Side-chain changes in a minibinder against a Candidatus Cloacimonadota RNA-binding protein

An arginine on a strand of the target, an RNA-binding protein from Candidatus Cloacimonadota, meets acidic side chains from two helices of an 87-residue minibinder. The site also includes a hydrophobic helical surface and loops near both ends of the target chain. Every structure and binding outcome described here is computed rather than measured.

Target sequence: MSSFVKISSIIENLIQNLSEKGFSREIKTAFLWRRIVGDILDNKTRILKLDNDVLYILVENNIWLQELVLKKTEILDRLNSQLDPPYQIKNIIFSLSSKKITA

Starting binder: HEEDRREAAALLIMLIILIDLEDEDEDGEEEVDEEDVLEALLDDFDELQEEAKESGEPGYPGDETREDLVRAFRKVVEEVEEEEENQ

Predicted starting complex, target first:
Amino acid sequence: MSSFVKISSIIENLIQNLSEKGFSREIKTAFLWRRIVGDILDNKTRILKLDNDVLYILVENNIWLQELVLKKTEILDRLNSQLDPPYQIKNIIFSLSSKKITA
Amino acid sequence: HEEDRREAAALLIMLIILIDLEDEDEDGEEEVDEEDVLEALLDDFDELQEEAKESGEPGYPGDETREDLVRAFRKVVEEVEEEEENQ
């Protein structure tokens, strides 16, 4: 029989581990994305990865994709205003998801 | 370095997926079976990997990262249980 855990406890452990390994930018970017795009767009997007200073975002449908593309420069500026210069995000790439993200 | 980056990649993917799972569960205060969490984590990883292939995104972590995820998840649960015992 397996043990029982709280997801929040796992997340706290992950944040500590990643911070100790020098990945605070990636943690901060993940939480900043949610705050900057708000609850509506966050429920229509999913972070795929952060690789070589490029943030890859999956978007639920073309309507939301068009909205995010129009706001891309604003989003980048807001992300980078809260990130230290050597760790700033250079670009965001949006891709259409084949499935609904909120499922 | 390279080994640390592989582990960190697995931990980061786990964090991203679990944040989404916690939002669906409203507050994340609910205790759940660890094997159910692992199953959900791997299902989401498999889905993300397939979507990256379909969209042509290069460099999404492959099958060895899946094994890294399982190992990292079990280690994290062990660490969480040890922390709770020491409090």

Each variant is made from, and compared with, the best design so far. Residues belong to the binder unless identified as the target's.

It seems that L to S at position 12, I to L at 17 and E to Q at 83 are together unfavorable to predicted binding. In the first helix, L12 rests against target L18 and E26, which the small, polar serine hardly reaches. Positions 17 and 83 only graze the target before and after, so lost packing at 12 is the likeliest cause.

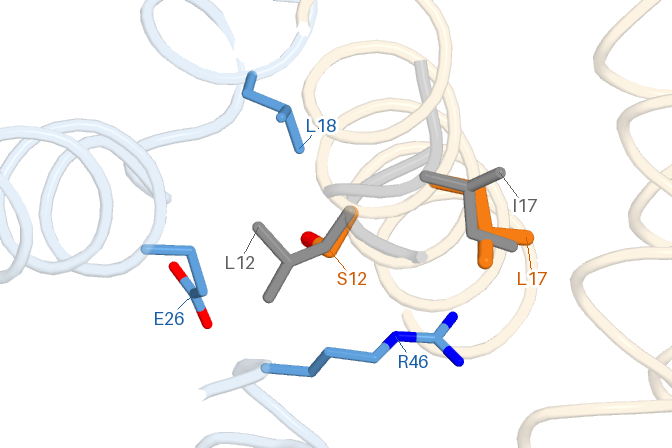
L to S at 12 and I to L at 17 near target L18, E26 and R46, with old side chains gray, new ones orange and target residues blue. Each close-up shows one of several predicted models, with close polar atoms joined by dashes; the text counts only contacts that most of the models share.

With L to E at position 11 in place, predicted binding rises. The glutamate keeps the leucine's contacts with target L14 and L18 and forms a salt bridge with target K21. It probably suits this border between nonpolar and charged surface by offering both a carbon stem and an acidic tip. The edit is carried forward.

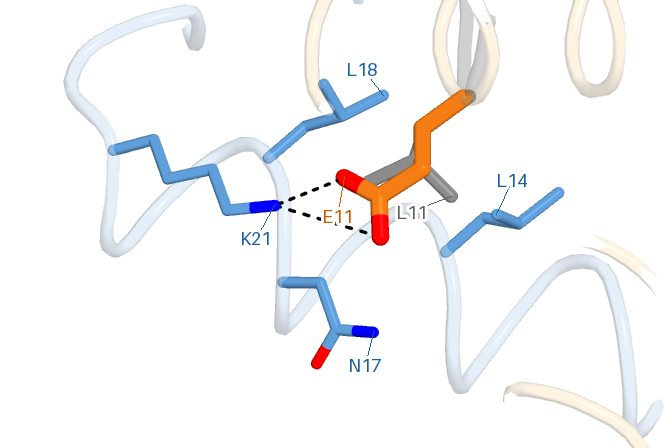
L to E at 11, with target L14, N17, L18 and K21.

For the variant with E to D at position 29 and E to L at 51, computed affinity is about maintained. Loop position 29 remains peripheral. In the second helix, position 51 gives up hydrogen bonds to target S97 and S98 and lies against target S97 and K99, perhaps an even exchange. Neither edit is kept.

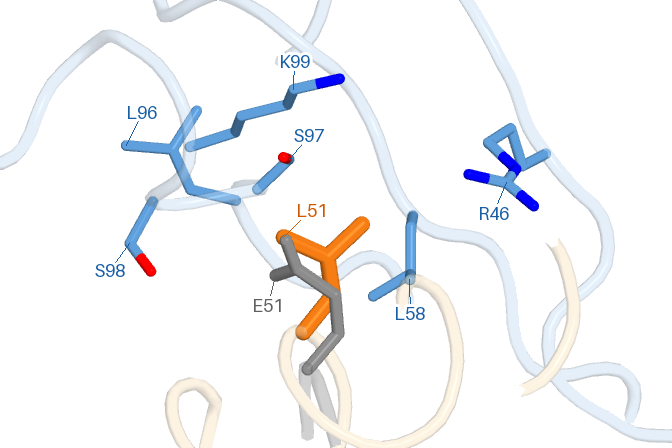
E to L at 51, with target L58, S97, S98 and K99.

Once L to A at position 12, E to D at 57 and Y to G at 60 are made, the binder is predicted to bind far more loosely. In the loop after the second helix, E57 and Y60 together cover target L48, K49 and Y56, and E57 hydrogen-bonds to target S95. Neither replacement holds a lasting contact, and A12 loses packing too. Shortening all three plausibly removes support from two separate patches.

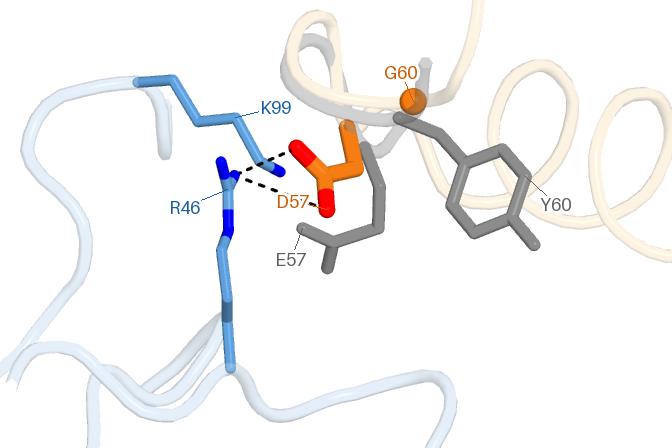
E to D at 57 and Y to G at 60, with target R46 and K99 and the old binder overlaid on the new pose.

A to I at position 8 with E to D at 30 appears unfavorable to modelled binding. The isoleucine keeps alanine's contact with target F23 and reaches target K21, while position 30 stays at the margin. Elsewhere, D20 loses its salt bridge to target R46, suggesting that the branched side chain may shift the first helix.

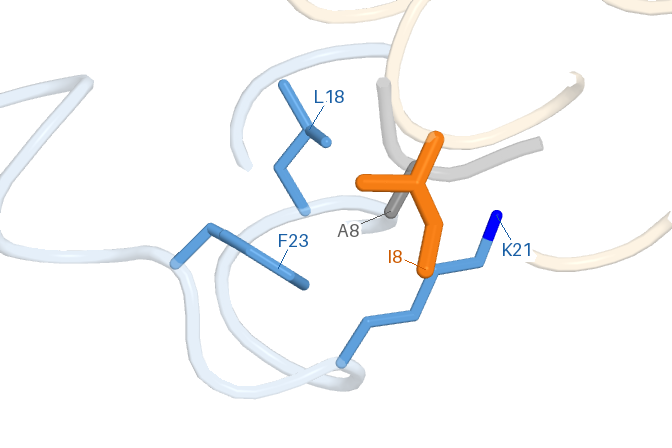
A to I at 8, with target L18, K21 and F23.

With A to H at position 52 in place, predicted binding falls. The alanine, in the second helix, has no stable contact here, whereas histidine meets target L48 and K49. Added contact does not explain the decline, though a bulky polar ring may fit poorly beside the target's leucine.

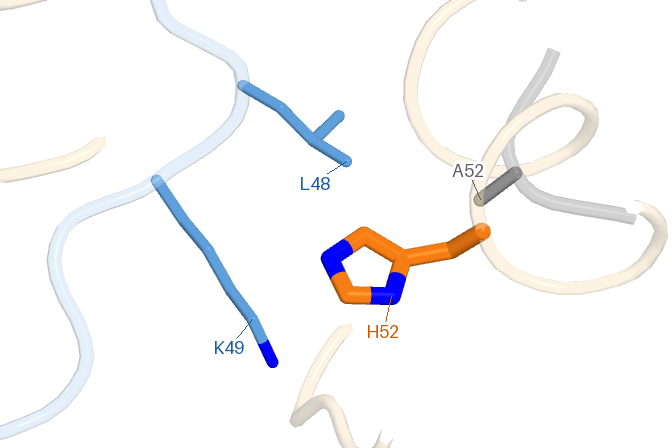
A to H at 52, with target L48 and K49.

For the variant combining A to D at position 8, E to D at 57 and G to I at 59, computed affinity decreases sharply. D8 gains a salt bridge to target K21 as E7 loses its own. I59 reaches target L48, but D57 lets go of target L48, Y56 and S95. The shorter acid at 57 is again a suspect, although its effect is not isolated.

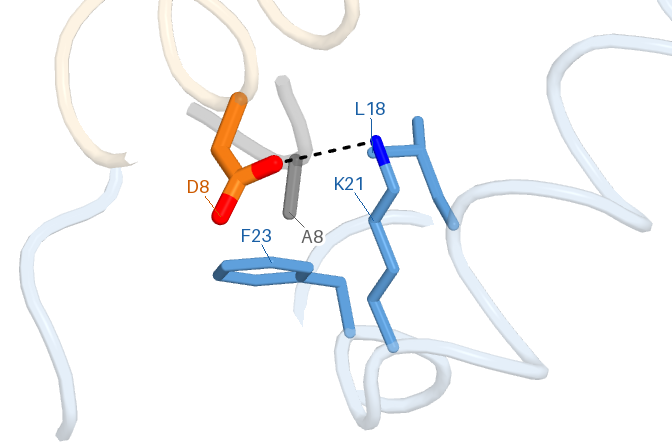
A to D at 8, with target L18, K21 and F23.

Once D to R at position 20, E to A at 31 and P to R at 58 are made, the binder is predicted to bind more tightly. R20 gives up a salt bridge to target R46, yet lies against that arginine despite their like charges and hydrogen-bonds to the backbone of target I101. Position 31 moves from target V5 and K6 to target F4. The backbone of R58 hydrogen-bonds to target K49, possibly helped by removal of the proline ring. No edit can be credited alone, and all three are carried forward.

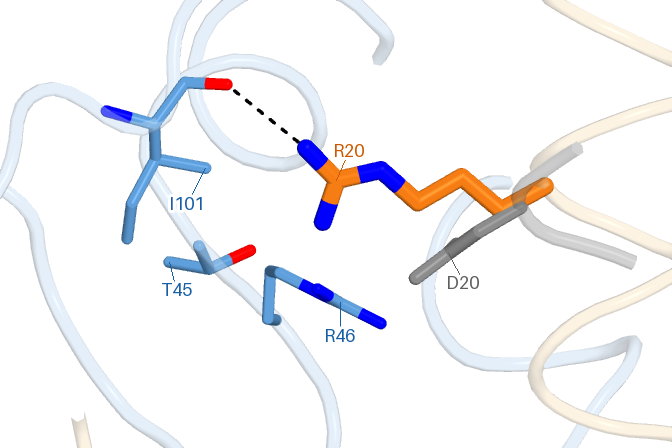
D to R at 20, with target T45, R46 and I101.

It seems that L to I at position 48, E to A at 57 and E to Y at 79 are together strongly unfavorable to predicted binding. Beforehand, binder L48 touches target R46 and L48, while E57 and E79 hydrogen-bond to target S95 and N17, respectively. The variant cannot be placed reliably on the target, so its contacts offer no explanation.

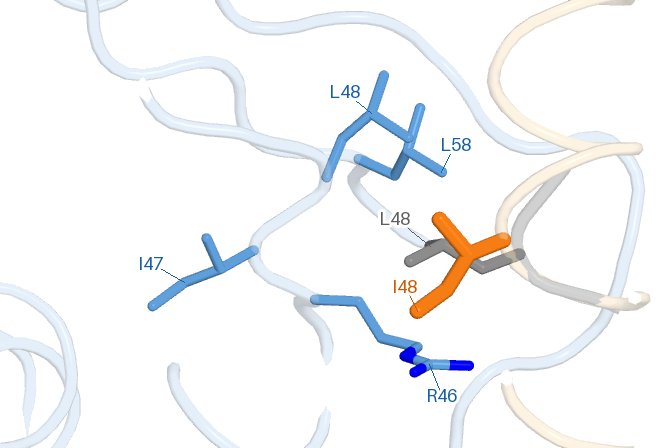
L to I at 48, overlaid on the earlier design's pose, with target R46, I47, L48 and L58.

With L to Y at position 18, V to E at 32 and E to K at 51 in place, modelled binding falls steeply. Binder L18 normally sits among target I7, I10 and I11, V32 pairs backbones with target V5, and E51 touches target L58 and K99. Tyrosine might overfill the isoleucine cluster, but the new arrangement is too uncertain to tell.

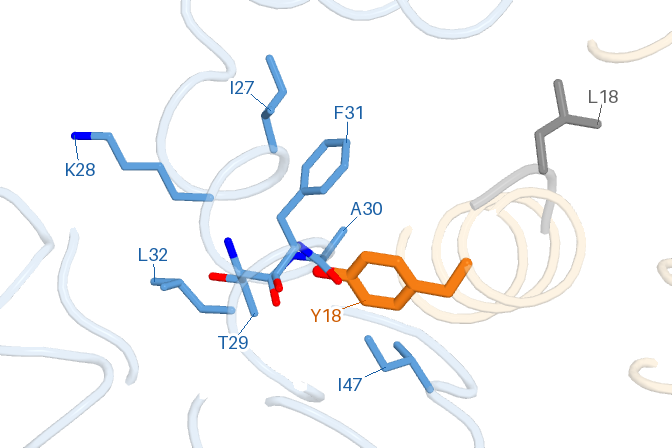
L to Y at 18, overlaid on the earlier design's pose, with target I27, A30, F31 and I47.

For the variant with E to L at position 57 and E to D at 79, expected affinity is roughly maintained. L57 retains contact with target Y56 without the hydrogen bond to target S95, and D79 loses the bond to target N17. Both bonds seem dispensable here, although a new one from S55 to the backbone of target L96 may compensate. The edits are not kept.

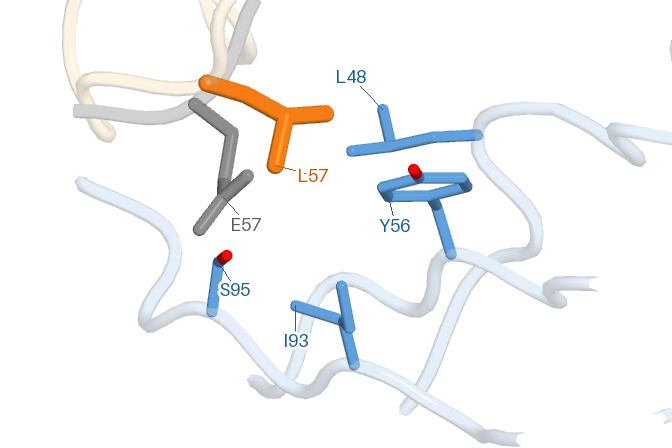
E to L at 57, with target L48, Y56, I93 and S95.

Once I to W at position 19 and E to W at 57 are made, the binder is expected to bind more loosely. W19 adds target I11 and R34 to its contacts with target A30 and F31. W57 still covers target L48 and Y56 but loses the bond to target S95. The rings may be too bulky, though the contacts do not settle the cause.

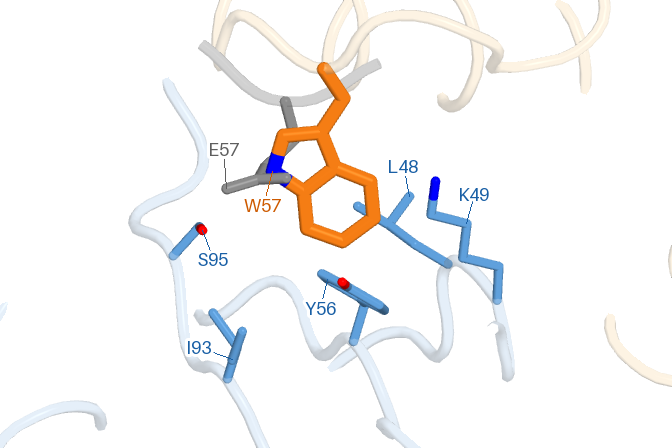
E to W at 57, with target L48, K49, Y56 and S95.

Together, G to P at position 28, L to E at 48 and A to H at 52 appear highly unfavorable to predicted binding. E48 forms a salt bridge with target R46, but positions 48 and 52 both lose contact with target L48. Position 28 stays marginal. The charge pair probably cannot replace the lost hydrophobic cover.

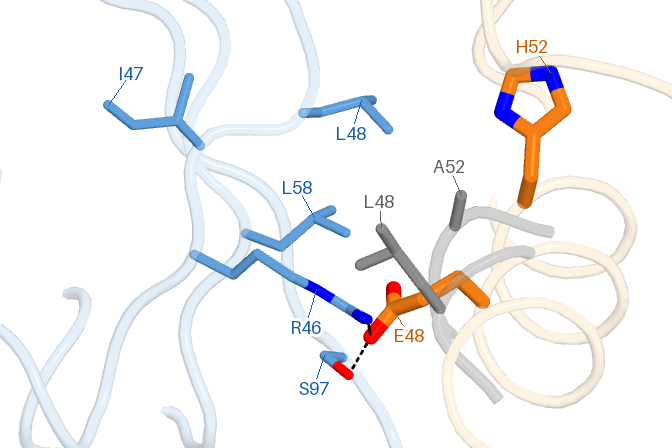
L to E at 48 and A to H at 52, with target R46, L48 and L58.

With E to D at position 50 and E to L at 51 in place, predicted binding rises. E50 only brushes target K99, whereas D50 forms a salt bridge with it. L51 leaves target L58 and lies against target K99 and I101, so the lysine has partners for both its charge and its carbon chain. The earlier variant containing L51 stays level, which points to D50 or the pairing, although the backgrounds differ. Both edits are carried forward.

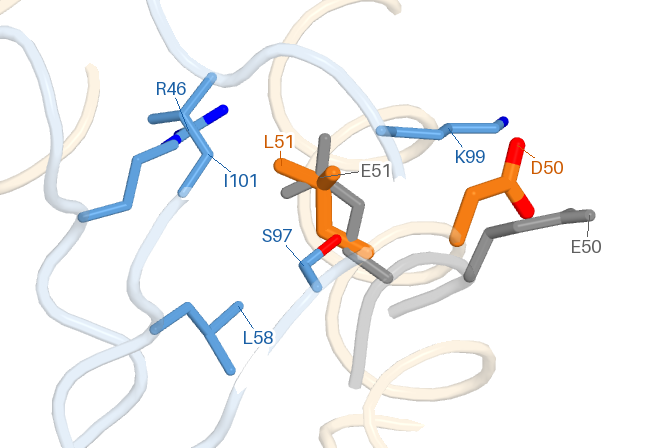
E to D at 50 and E to L at 51, with target L58, K99 and I101.

For the variant with R to W at position 20, computed affinity decreases greatly. R20 lies alongside target R46, and with tryptophan no dependable bound arrangement emerges. Since both aspartate and arginine are accommodated, this position may need a polar side chain rather than a large, rigid ring.

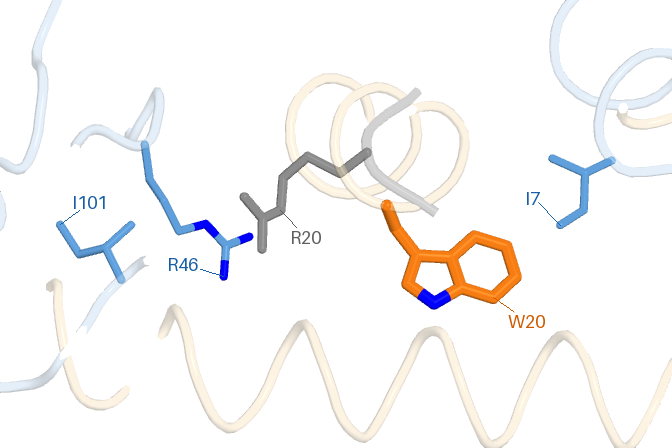
R to W at 20, overlaid on the earlier design's pose, with target I7, R46 and I101.

Once E to D at position 29 and L to E at 48 are made, the binder is predicted to bind much more loosely. D29 preserves the hydrogen bond to target S8. E48 again trades packing for a salt bridge with target R46, and E57 loses contact with target L48. Because D29 also occurs in a neutral variant, replacing the leucine is the likelier cause.

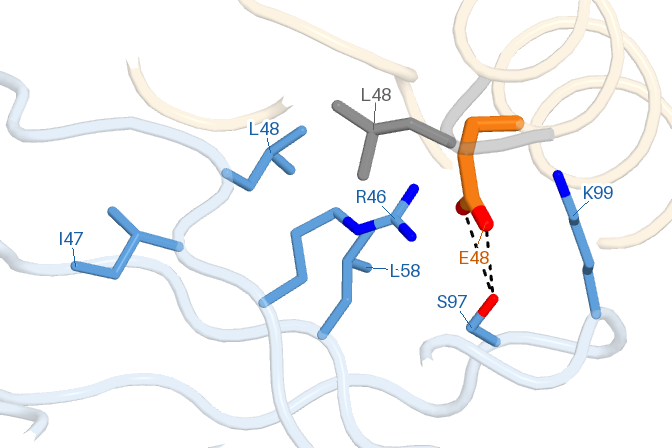
L to E at 48, with target R46, I47, L48 and L58.

It seems that A to H at position 52 with V to A at 77 is unfavorable to modelled binding. H52 presses on target L48, which alanine only skims, while E57 loses that contact. A77 gives up light contact with target S3 and I10, and E34 and E81 lose hydrogen bonds to target S3. The result agrees with that for H52 alone, leaving the share of A77 unclear.

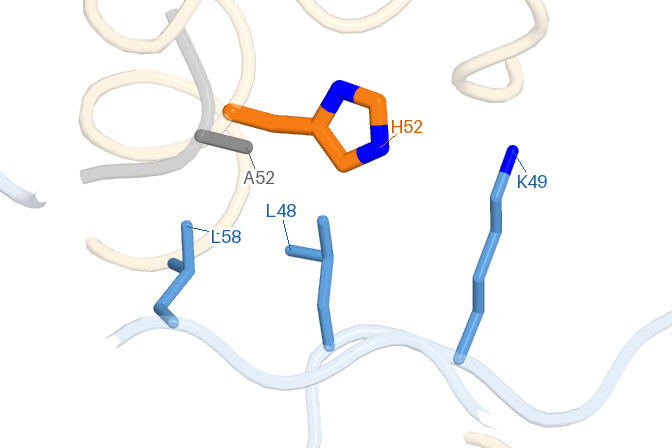
A to H at 52, with target L48, K49 and L58.

The best design overall carries L to E at 11, D to R at 20, E to A at 31, E to D at 50, E to L at 51 and P to R at 58. Its predicted binding is far better than that of the starting binder, and its interface is modelled with confidence.

Final binder: HEEDRREAAAELIMLIILIRLEDEDEDGEEAVDEEDVLEALLDDFDELQDLAKESGERGYPGDETREDLVRAFRKVVEEVEEEEENQ

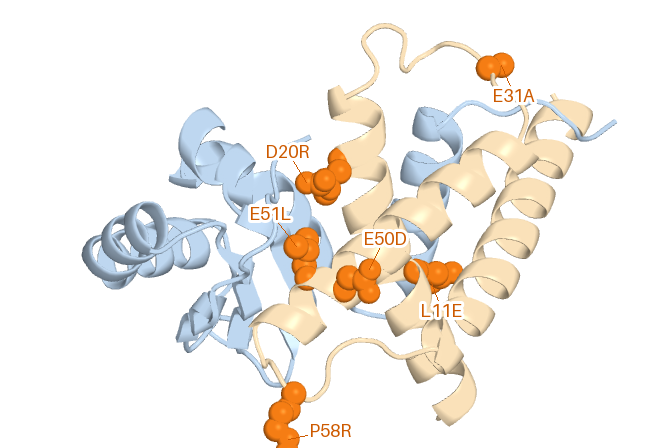
The final complex, with the target pale blue, the binder pale orange and side chains that differ from the start as orange spheres.

The predictions favor a first helix with a hydrophobic face, where L12, M14, L15, L18 and I19 meet the target's helices, supported by F73 and V76 from the third helix. Acidic residues border that face, with E7 and E11 at target K21 and D23 at target R34, while V32 and E34 pair backbones with target V5 and S3. In the second helix, they favor D44 and a leucine at 48 beside target R46, and D50 with L51 around target K99. Position 20 does best as arginine, in company with A31 and R58, and position 57 accepts glutamate or leucine. Positions 8 and 52 fare best as alanine.

The clearest things to avoid are tryptophan at 20 and histidine at 52, each tested alone. On the evidence of combined edits, the predictions also disfavor shortening 12 or 57, placing large rings at 18 or 19, and exchanging the leucine at 48 for an acid, even when a salt bridge results.